# Recognition of a Helical Site on a PadR Regulator by a Nanobody

A helical surface that mixes hydrocarbon with charge poses a double problem: a partner must cover the nonpolar groups without stripping water from polar ones it cannot satisfy. The target here, a PadR family transcriptional regulator from a Candidatus Woesearchaeota archaeon, presented such a mixture to a 117-residue nanobody.

Target sequence: MNPVFDYINKMREDCNMKGFLEFQVLSMIGKRDMCGSEIRVEIGKRKGCIPSPGTVYPVLKDLNEKGLIKETKTSGKEKKYSITQKGRKELLRNKRIFLTMFKEIVS

Starting nanobody: QVQLQESGGGLVQAGGSLRLSCKASGITDDILFITWYRQAPGKERELVALITALGGTQTVDSVKGRFTISRDNVQNTVYLEMNNLKPEDTAVYYCNAFVFEEFLFYWGQGTQVTVSS

Backbone model:
Amino acid sequence: MNPVFDYINKMREDCNMKGFLEFQVLSMIGKRDMCGSEIRVEIGKRKGCIPSPGTVYPVLKDLNEKGLIKETKTSGKEKKYSITQKGRKELLRNKRIFLTMFKEIVS
Amino acid sequence: QVQLQESGGGLVQAGGSLRLSCKASGITDDILFITWYRQAPGKERELVALITALGGTQTVDSVKGRFTISRDNVQNTVYLEMNNLKPEDTAVYYCNAFVFEEFLFYWGQGTQVTVSS
Repeated sequence: MNPVFDYINKMREDCNMKGFLEFQVLSMIGKRDMCGSEIRVEIGKRKGCIPSPGTVYPVLKDLNEKGLIKETKTSGKEKKYSITQKGRKELLRNKRIFLTMFKEIVS
Repeated sequence: QVQLQESGGGLVQAGGSLRLSCKASGITDDILFITWYRQAPGKERELVALITALGGTQTVDSVKGRFTISRDNVQNTVYLEMNNLKPEDTAVYYCNAFVFEEFLFYWGQGTQVTVSS
């Protein structure tokens, strides 16, 4: 069994894998302010599946509680989130960690 | 956004060779790895080979020694060199890119490889 191929297949097939979903959500919000429904639609377009509200909204709550994103005040619409300075630093740190881990798995 | 276009498929006799190409266009800077998959009729899509942004490669055991994955960073193209082809290699071959910044996979449209006995 090839552990690298198994890992990649899990990443590709598991629309609701929370560790990667947190990273995806933080990355998307870092590009532009988004709400949960926009995030679900965007992930669905790219991966061919739509994560459930029961997966996306707890991720948003966790990122907000960690101070990595914050609510923007938008009247009459679903809550939108902006990435914080702490969130940007965390995104860069996690990107570096992931690349290091991936290099070790593949080499 | 990343777009992938495969080419190089076709009909070949057993024992023959083909080289598939996967050209990536768009915002390609954050592609962490490109993977070739294949899907034979009535079967599940399976991983065949992978190449990383740093040049590391892996292939599945069933094609080891026969298939080689490589990349041309100037042309943003990944190749799958297929040698000593067998009828069981007949499939639609897809390339797939993982974009780290987005944590998303992008698919090409596929190219048909048919190996006749």

All structures were computed, and effects on binding were estimated from them rather than measured. Each candidate was made from, and compared with, the best design so far, called the parent. Numbering is sequential along each chain and follows no antibody scheme.

## 1. F98G

For the F98G variant, the predicted affinity declined. The change removed an aromatic side chain from the binder's CDR3 and probably loosened the backbone. Neither design could be placed reliably on the target, so no particular contact explained the loss.

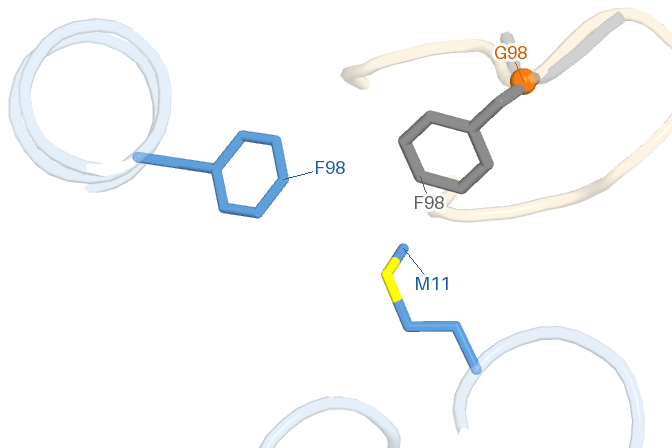
F98G near target Met11 and Phe98, with the old side chain gray, the new one orange and target residues blue. In every panel, a dashed line is a polar contact in that particular model; the discussion ignores those that don't recur across predictions.

## 2. E102Q/F105M/Y106N

Under E102Q/F105M/Y106N, the modelled interface became weaker. CDR3 gave up a negative charge and two aromatic rings. The binding geometry remained uncertain, leaving the cause unresolved, and the starting design stayed the parent.

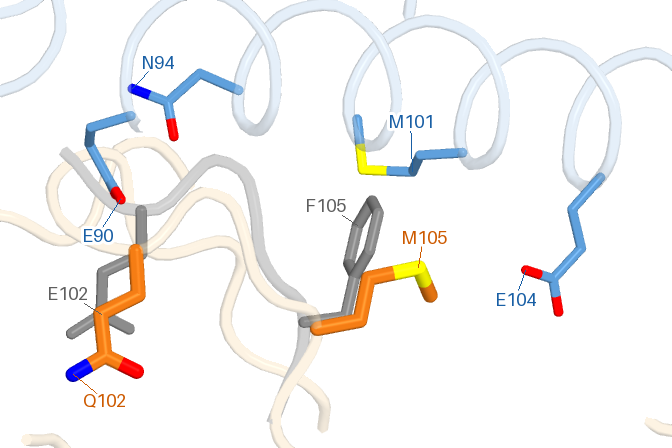
F105M and E102Q, with the old binder laid onto the new pose beside target Glu90, Asn94, Met101 and Glu104.

## 3. T52I

T52I on the binder raised predicted binding over the parent. A well-defined complex emerged, in which Ile52 of CDR2 rested against target Val106. Isoleucine kept threonine's branched shape while replacing its hydroxyl with hydrocarbon, which plausibly suited this nonpolar neighbour. The change was carried forward.

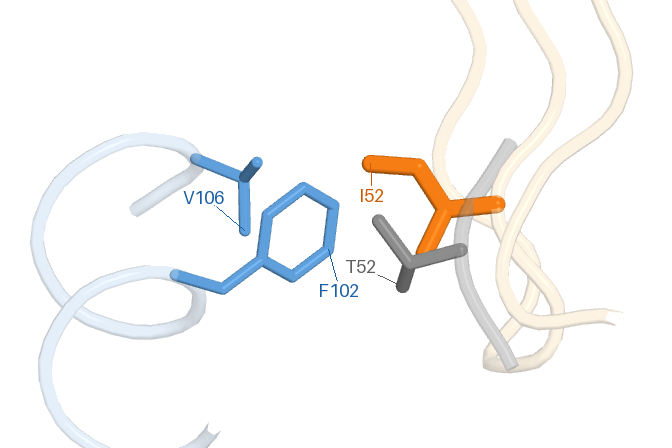
T52I beside target Phe102 and Val106.

## 4. F100W/E101Q/F103I

Once F100W/E101Q/F103I was made, the binder was predicted to bind far more loosely. In the parent's CDR3, Phe100 lay against target Lys95, Phe98 and Leu99, Glu101 formed a salt bridge with target Lys95, and Phe103 covered a patch around target Phe20 and Phe23. The candidate had no dependable binding geometry. Neutralizing the glutamate may have contributed, but its effect could not be separated from the other changes.

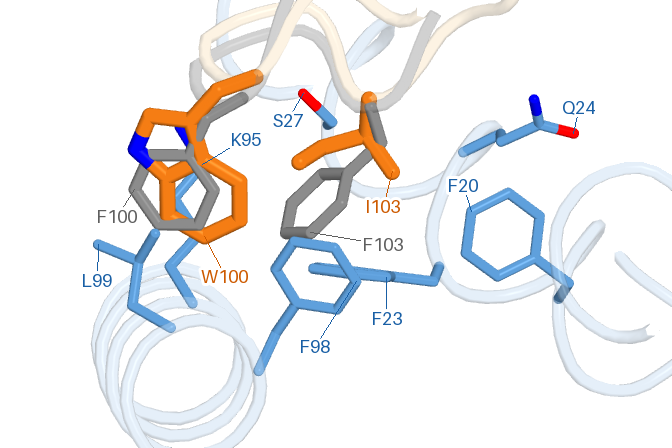
F103I and F100W among target Phe20, Phe23, Gln24, Lys95, Phe98 and Leu99.

## 5. T59F/F103I/L104Q

With T59F/F103I/L104Q introduced, the computed affinity rose. In CDR3, Ile103 preserved the packing against target Phe20 and Phe23 and the backbone hydrogen bond to Gln24, while exchanging target Phe98 for Ser27. Binder Gln104 stayed against target Arg46 but lost leucine's contact with Met28. In CDR2, Phe59 only grazed the target, much as threonine had.

The loop's backbone hydrogen bonds also shifted, now joining binder Glu101 to target Lys95 and binder Glu102 to target Ser27. This suggested a better-seated CDR3, although no single change could take the credit. All three were retained.

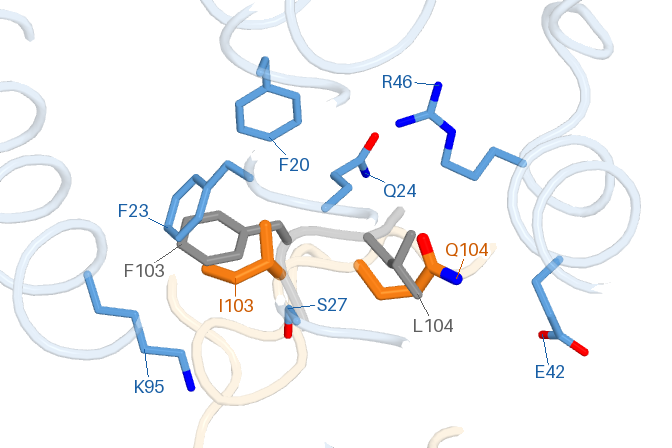
F103I and L104Q with target Phe20, Phe23, Gln24, Ser27, Arg46 and Lys95.

## 6. L32M/F33M/I52L

For the L32M/F33M/I52L variant, the predicted affinity declined sharply. Leu32 and Phe33 of CDR1 and Ile52 of CDR2 had gathered around target Phe102, with the ring of Phe33 also reaching target Ile8 and Met11. The replacements were all nonpolar, yet no reliable complex formed. Shape therefore seemed to matter here as well as hydrophobicity.

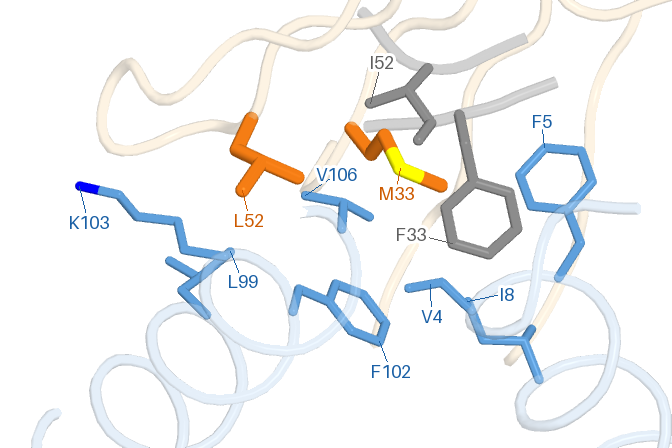
F33M and I52L near target Ile8, Leu99, Phe102 and Val106.

## 7. F100W

Under F100W alone, the computed interface became weaker. The indole in CDR3 met the same target residues as the phenyl ring had: Lys95, Phe98 and Leu99. Its extra bulk found no new partner in this parent, though binder Phe98 gained contact with target Met11. The contacts gave no clear reason for the decline.

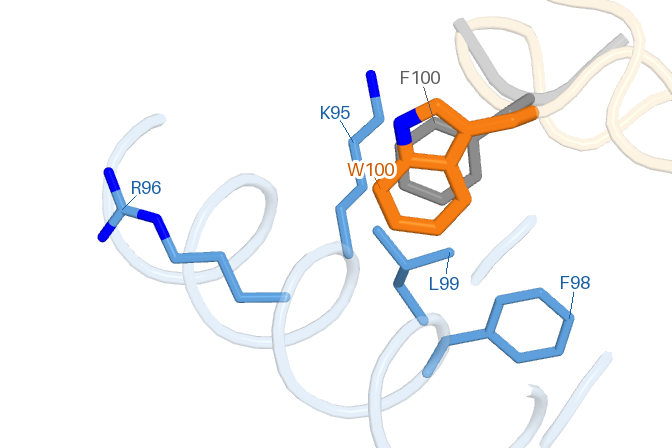
F100W beside target Lys95, Arg96, Phe98 and Leu99.

## 8. L32I/E102N/I103L

L32I/E102N/I103L on the binder lowered predicted binding relative to the parent. In CDR1, Ile32 traded target Phe102 for Phe98. In CDR3, Asn102 touched target Met28 but lacked glutamate's backbone hydrogen bond to Ser27, and Leu103 no longer reached target Ser27 or Lys95. Hydrogen bonds from binder Glu101 and Trp107 also disappeared. These losses may have outweighed the gains, which included a salt bridge from binder Asp29 to target Lys95.

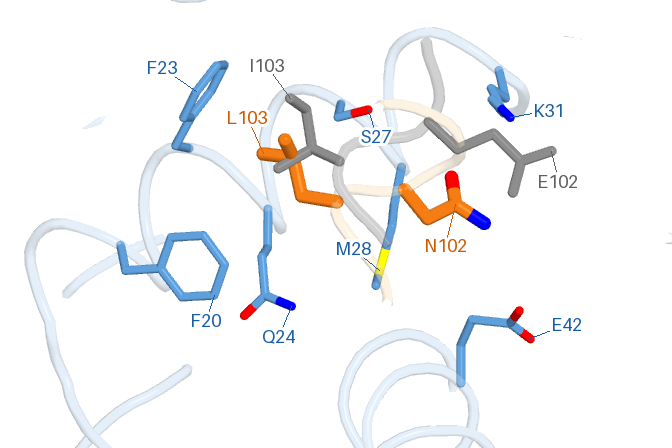
I103L and E102N with target Phe20, Phe23, Gln24, Ser27, Met28 and Lys31.

## 9. L54D

Once L54D was made, the binder was expected to hold the target more loosely. Neither side chain at this CDR2 position made a persistent contact. Elsewhere, binder Trp107 lost its hydrogen bond to the backbone of target Arg46, while binder Tyr106 gained one to that residue. The effect was presumably indirect.

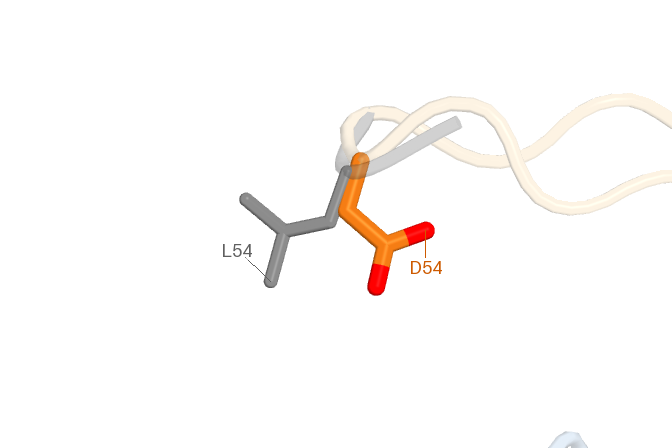
L54D, with no target residue close enough to be drawn.

## 10. L32I/L54D/F100W

With L32I/L54D/F100W introduced, the predicted affinity rose. Binder Trp100 now reached target Phe23 and Asn94, keeping Lys95 and Phe98 but leaving Leu99. Binder Ile32 retained target Leu99 and released Phe102, while Asp54 still had no lasting partner. Binder Asp30 gained a salt bridge to target Lys95, and binder Gln58 moved its hydrogen bond from target Asn2 to the backbone of Val106.

F100W and L54D had each lost alone, and L32I had belonged to a losing set. Their value thus appeared to depend on the combination, perhaps through a small shift in how the binder sat. All three were carried forward.

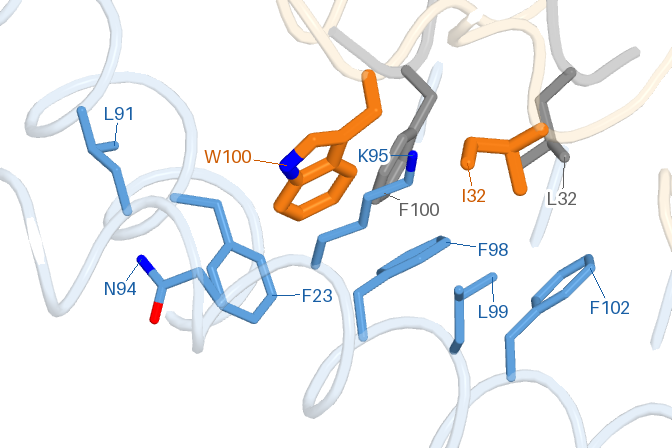
F100W and L32I among target Phe23, Asn94, Lys95, Phe98, Leu99 and Phe102.

## 11. I52W/F98E/Q104W

For the I52W/F98E/Q104W variant, the computed affinity declined steeply. In the parent, Ile52 had touched target Phe102 and Val106, binder Phe98 had nestled against target Met11, Phe20 and Phe98, and Gln104 had hydrogen-bonded to target Arg46. The candidate could not be positioned with confidence. A carboxylate in nonpolar surroundings and crowding by the indoles were both plausible causes.

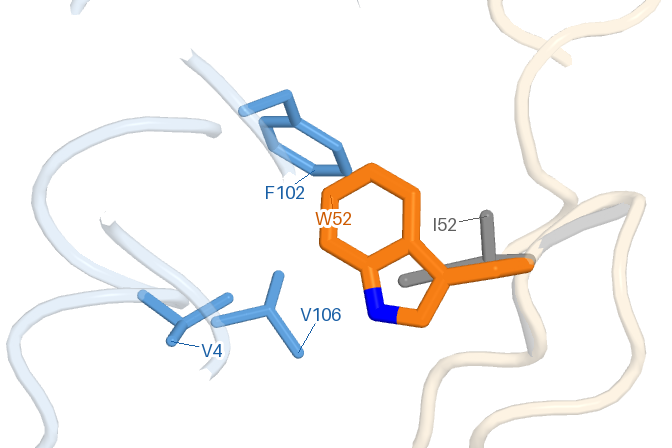
I52W, with the variant laid onto the parent's pose near target Val4, Phe102 and Val106.

## 12. W100D

Under W100D, the modelled interface became much weaker. The CDR3 tryptophan had spanned target Phe23, Asn94, Lys95 and Phe98, whereas aspartate merely brushed Lys95 and Leu99. Binder Asp30 also lost its salt bridge, and a new one between binder Glu102 and target Lys31 did not compensate. Despite the nearby lysine, this position appeared to need a broad nonpolar surface more than an opposite charge.

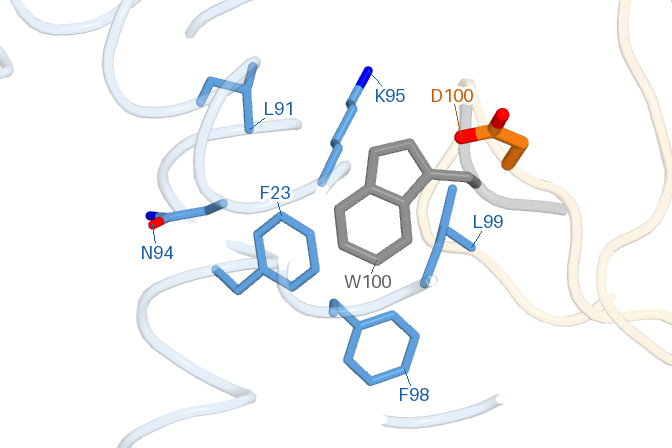
W100D among target Phe23, Leu91, Asn94, Lys95, Phe98 and Leu99.

## 13. I32L/F59T/I103F

I32L/F59T/I103F on the binder sent predicted binding far below the parent's. Binder Ile32 had touched target Leu99, Phe59 had skimmed target Asn2 and Phe5, and Ile103 had occupied the patch at target Phe20 and Phe23. Restoring the starting residues left no convincing complex. All three had been compatible with a defined pose in candidate 3, so their effect probably depended on the changes made since.

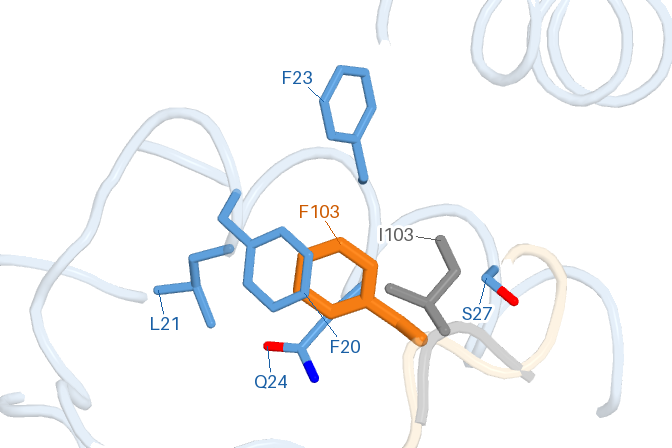
I103F, with the variant laid onto the parent's pose beside target Phe20, Leu21, Phe23, Gln24 and Ser27.

## 14. L50W/F59M/F98Y

Once L50W/F59M/F98Y was made, the binder was predicted to bind much more loosely. In CDR2, Leu50 had leaned on target Ile8 and Phe59 had made only glancing contact, while Phe98 of CDR3 had faced nonpolar target side chains. No trustworthy pose remained. The indole may have been too large, or the tyrosine hydroxyl costly to bury, but neither change was tested alone.

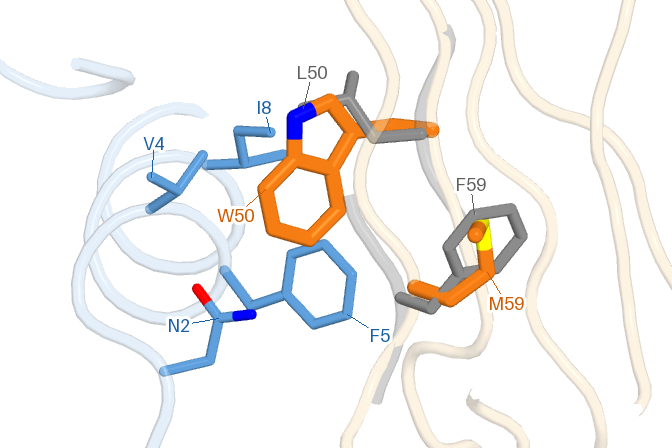
L50W and F59M, with the variant laid onto the parent's pose near target Asn2, Val4, Phe5 and Ile8.

## 15. I103D

With I103D introduced, the computed affinity fell greatly. Aspartate in CDR3 still touched target Gln24 but lost the backbone hydrogen bond to it, along with isoleucine's packing against Phe20, Phe23 and Ser27. The salt bridge from binder Glu101 to target Lys31 also vanished. A short, strongly hydrated side chain seemed poorly suited to covering these aromatic rings.

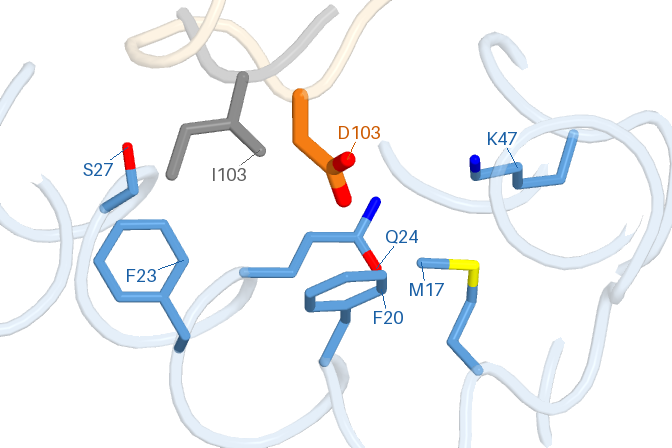
I103D beside target Phe20, Phe23, Gln24 and Ser27.

## 16. A53L/W100F/I103Q

For the A53L/W100F/I103Q variant, the predicted affinity declined severely. Position 53 in CDR2 made no stable contact before or after, and Phe100 kept the tryptophan's partners. Gln103 still met target Phe20 and Phe23 but lost Ser27 and the backbone hydrogen bond to Gln24. As with I103D, the links from binder Tyr37 to target Asn9 and binder Glu101 to target Lys31 broke. That resemblance pointed to polarity at position 103, without proving it responsible.

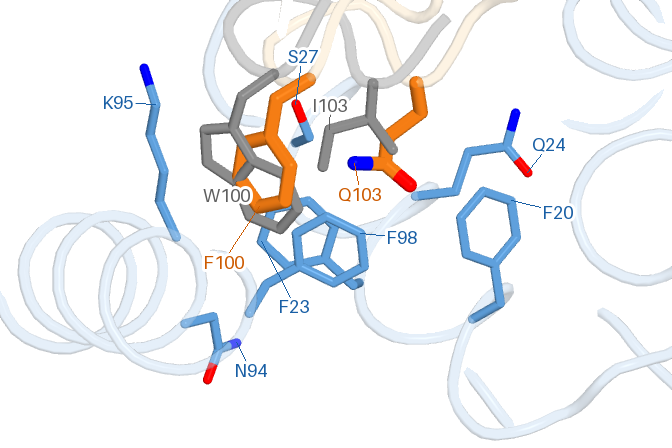
I103Q and W100F among target Phe20, Phe23, Gln24, Ser27, Asn94, Lys95 and Phe98.

## 17. E101Y

Under E101Y, the modelled interface became far weaker. Glu101 of CDR3 had formed a salt bridge with target Lys31, and with tyrosine in its place the binder had no well-defined position. Loss of the charge pair was a likely cause, although the ring's bulk may also have interfered.

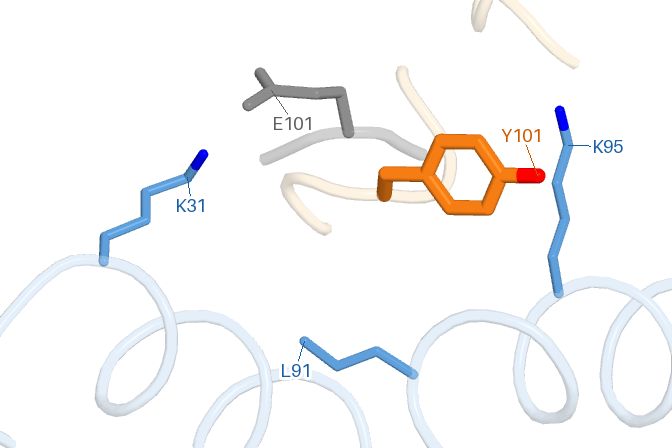
E101Y, with the variant laid onto the parent's pose near target Lys31, Leu91 and Lys95.

## The resulting design

Candidate 10 was the best overall, carrying L32I/T52I/L54D/T59F/F100W/F103I/L104Q. It was predicted to bind far better than the starting nanobody, through a confidently modelled interface.

Final sequence: QVQLQESGGGLVQAGGSLRLSCKASGITDDIIFITWYRQAPGKERELVALIIADGGTQFVDSVKGRFTISRDNVQNTVYLEMNNLKPEDTAVYYCNAFVWEEIQFYWGQGTQVTVSS

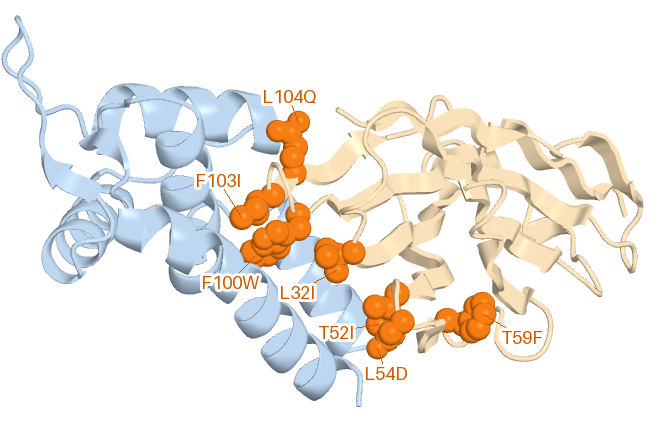
The whole final complex, with the target pale blue, the binder pale orange and side chains that differ from the start as orange spheres.

## What the target asked of a binder

The predictions favored a nonpolar core built on CDR3. Isoleucine at binder position 103 covered target Phe20 and Phe23 while its backbone bonded to Gln24. An aromatic side chain at 100 lay against target Lys95 and Phe98, with the choice of tryptophan or phenylalanine depending on the other changes. Phenylalanine at 98 met target Met11, Phe20 and Phe98. Binder Ile32, Phe33, Leu47, Leu50 and Ile52 extended this surface over target Phe5, Ile8, Leu99, Phe102 and Val106.

Around that core, the favored design matched polar groups. Binder Glu101 and Asp30 paired with target Lys31 and Lys95, respectively, and Gln104 hydrogen-bonded to target Arg46. Framework Tyr37 bonded to target Asn9 and Arg12, with binder Phe105 and Trp107 also resting against that arginine.

Single changes argued most strongly against aspartate at 100 or 103 and tyrosine at 101. Combined changes suggested, less directly, avoiding bulky rings at 50 and 52, added polarity at 98, and reshaping of the cluster around target Phe102. The predictions also favored judging substitutions in context, since changes that lost separately could improve the modelled interface together.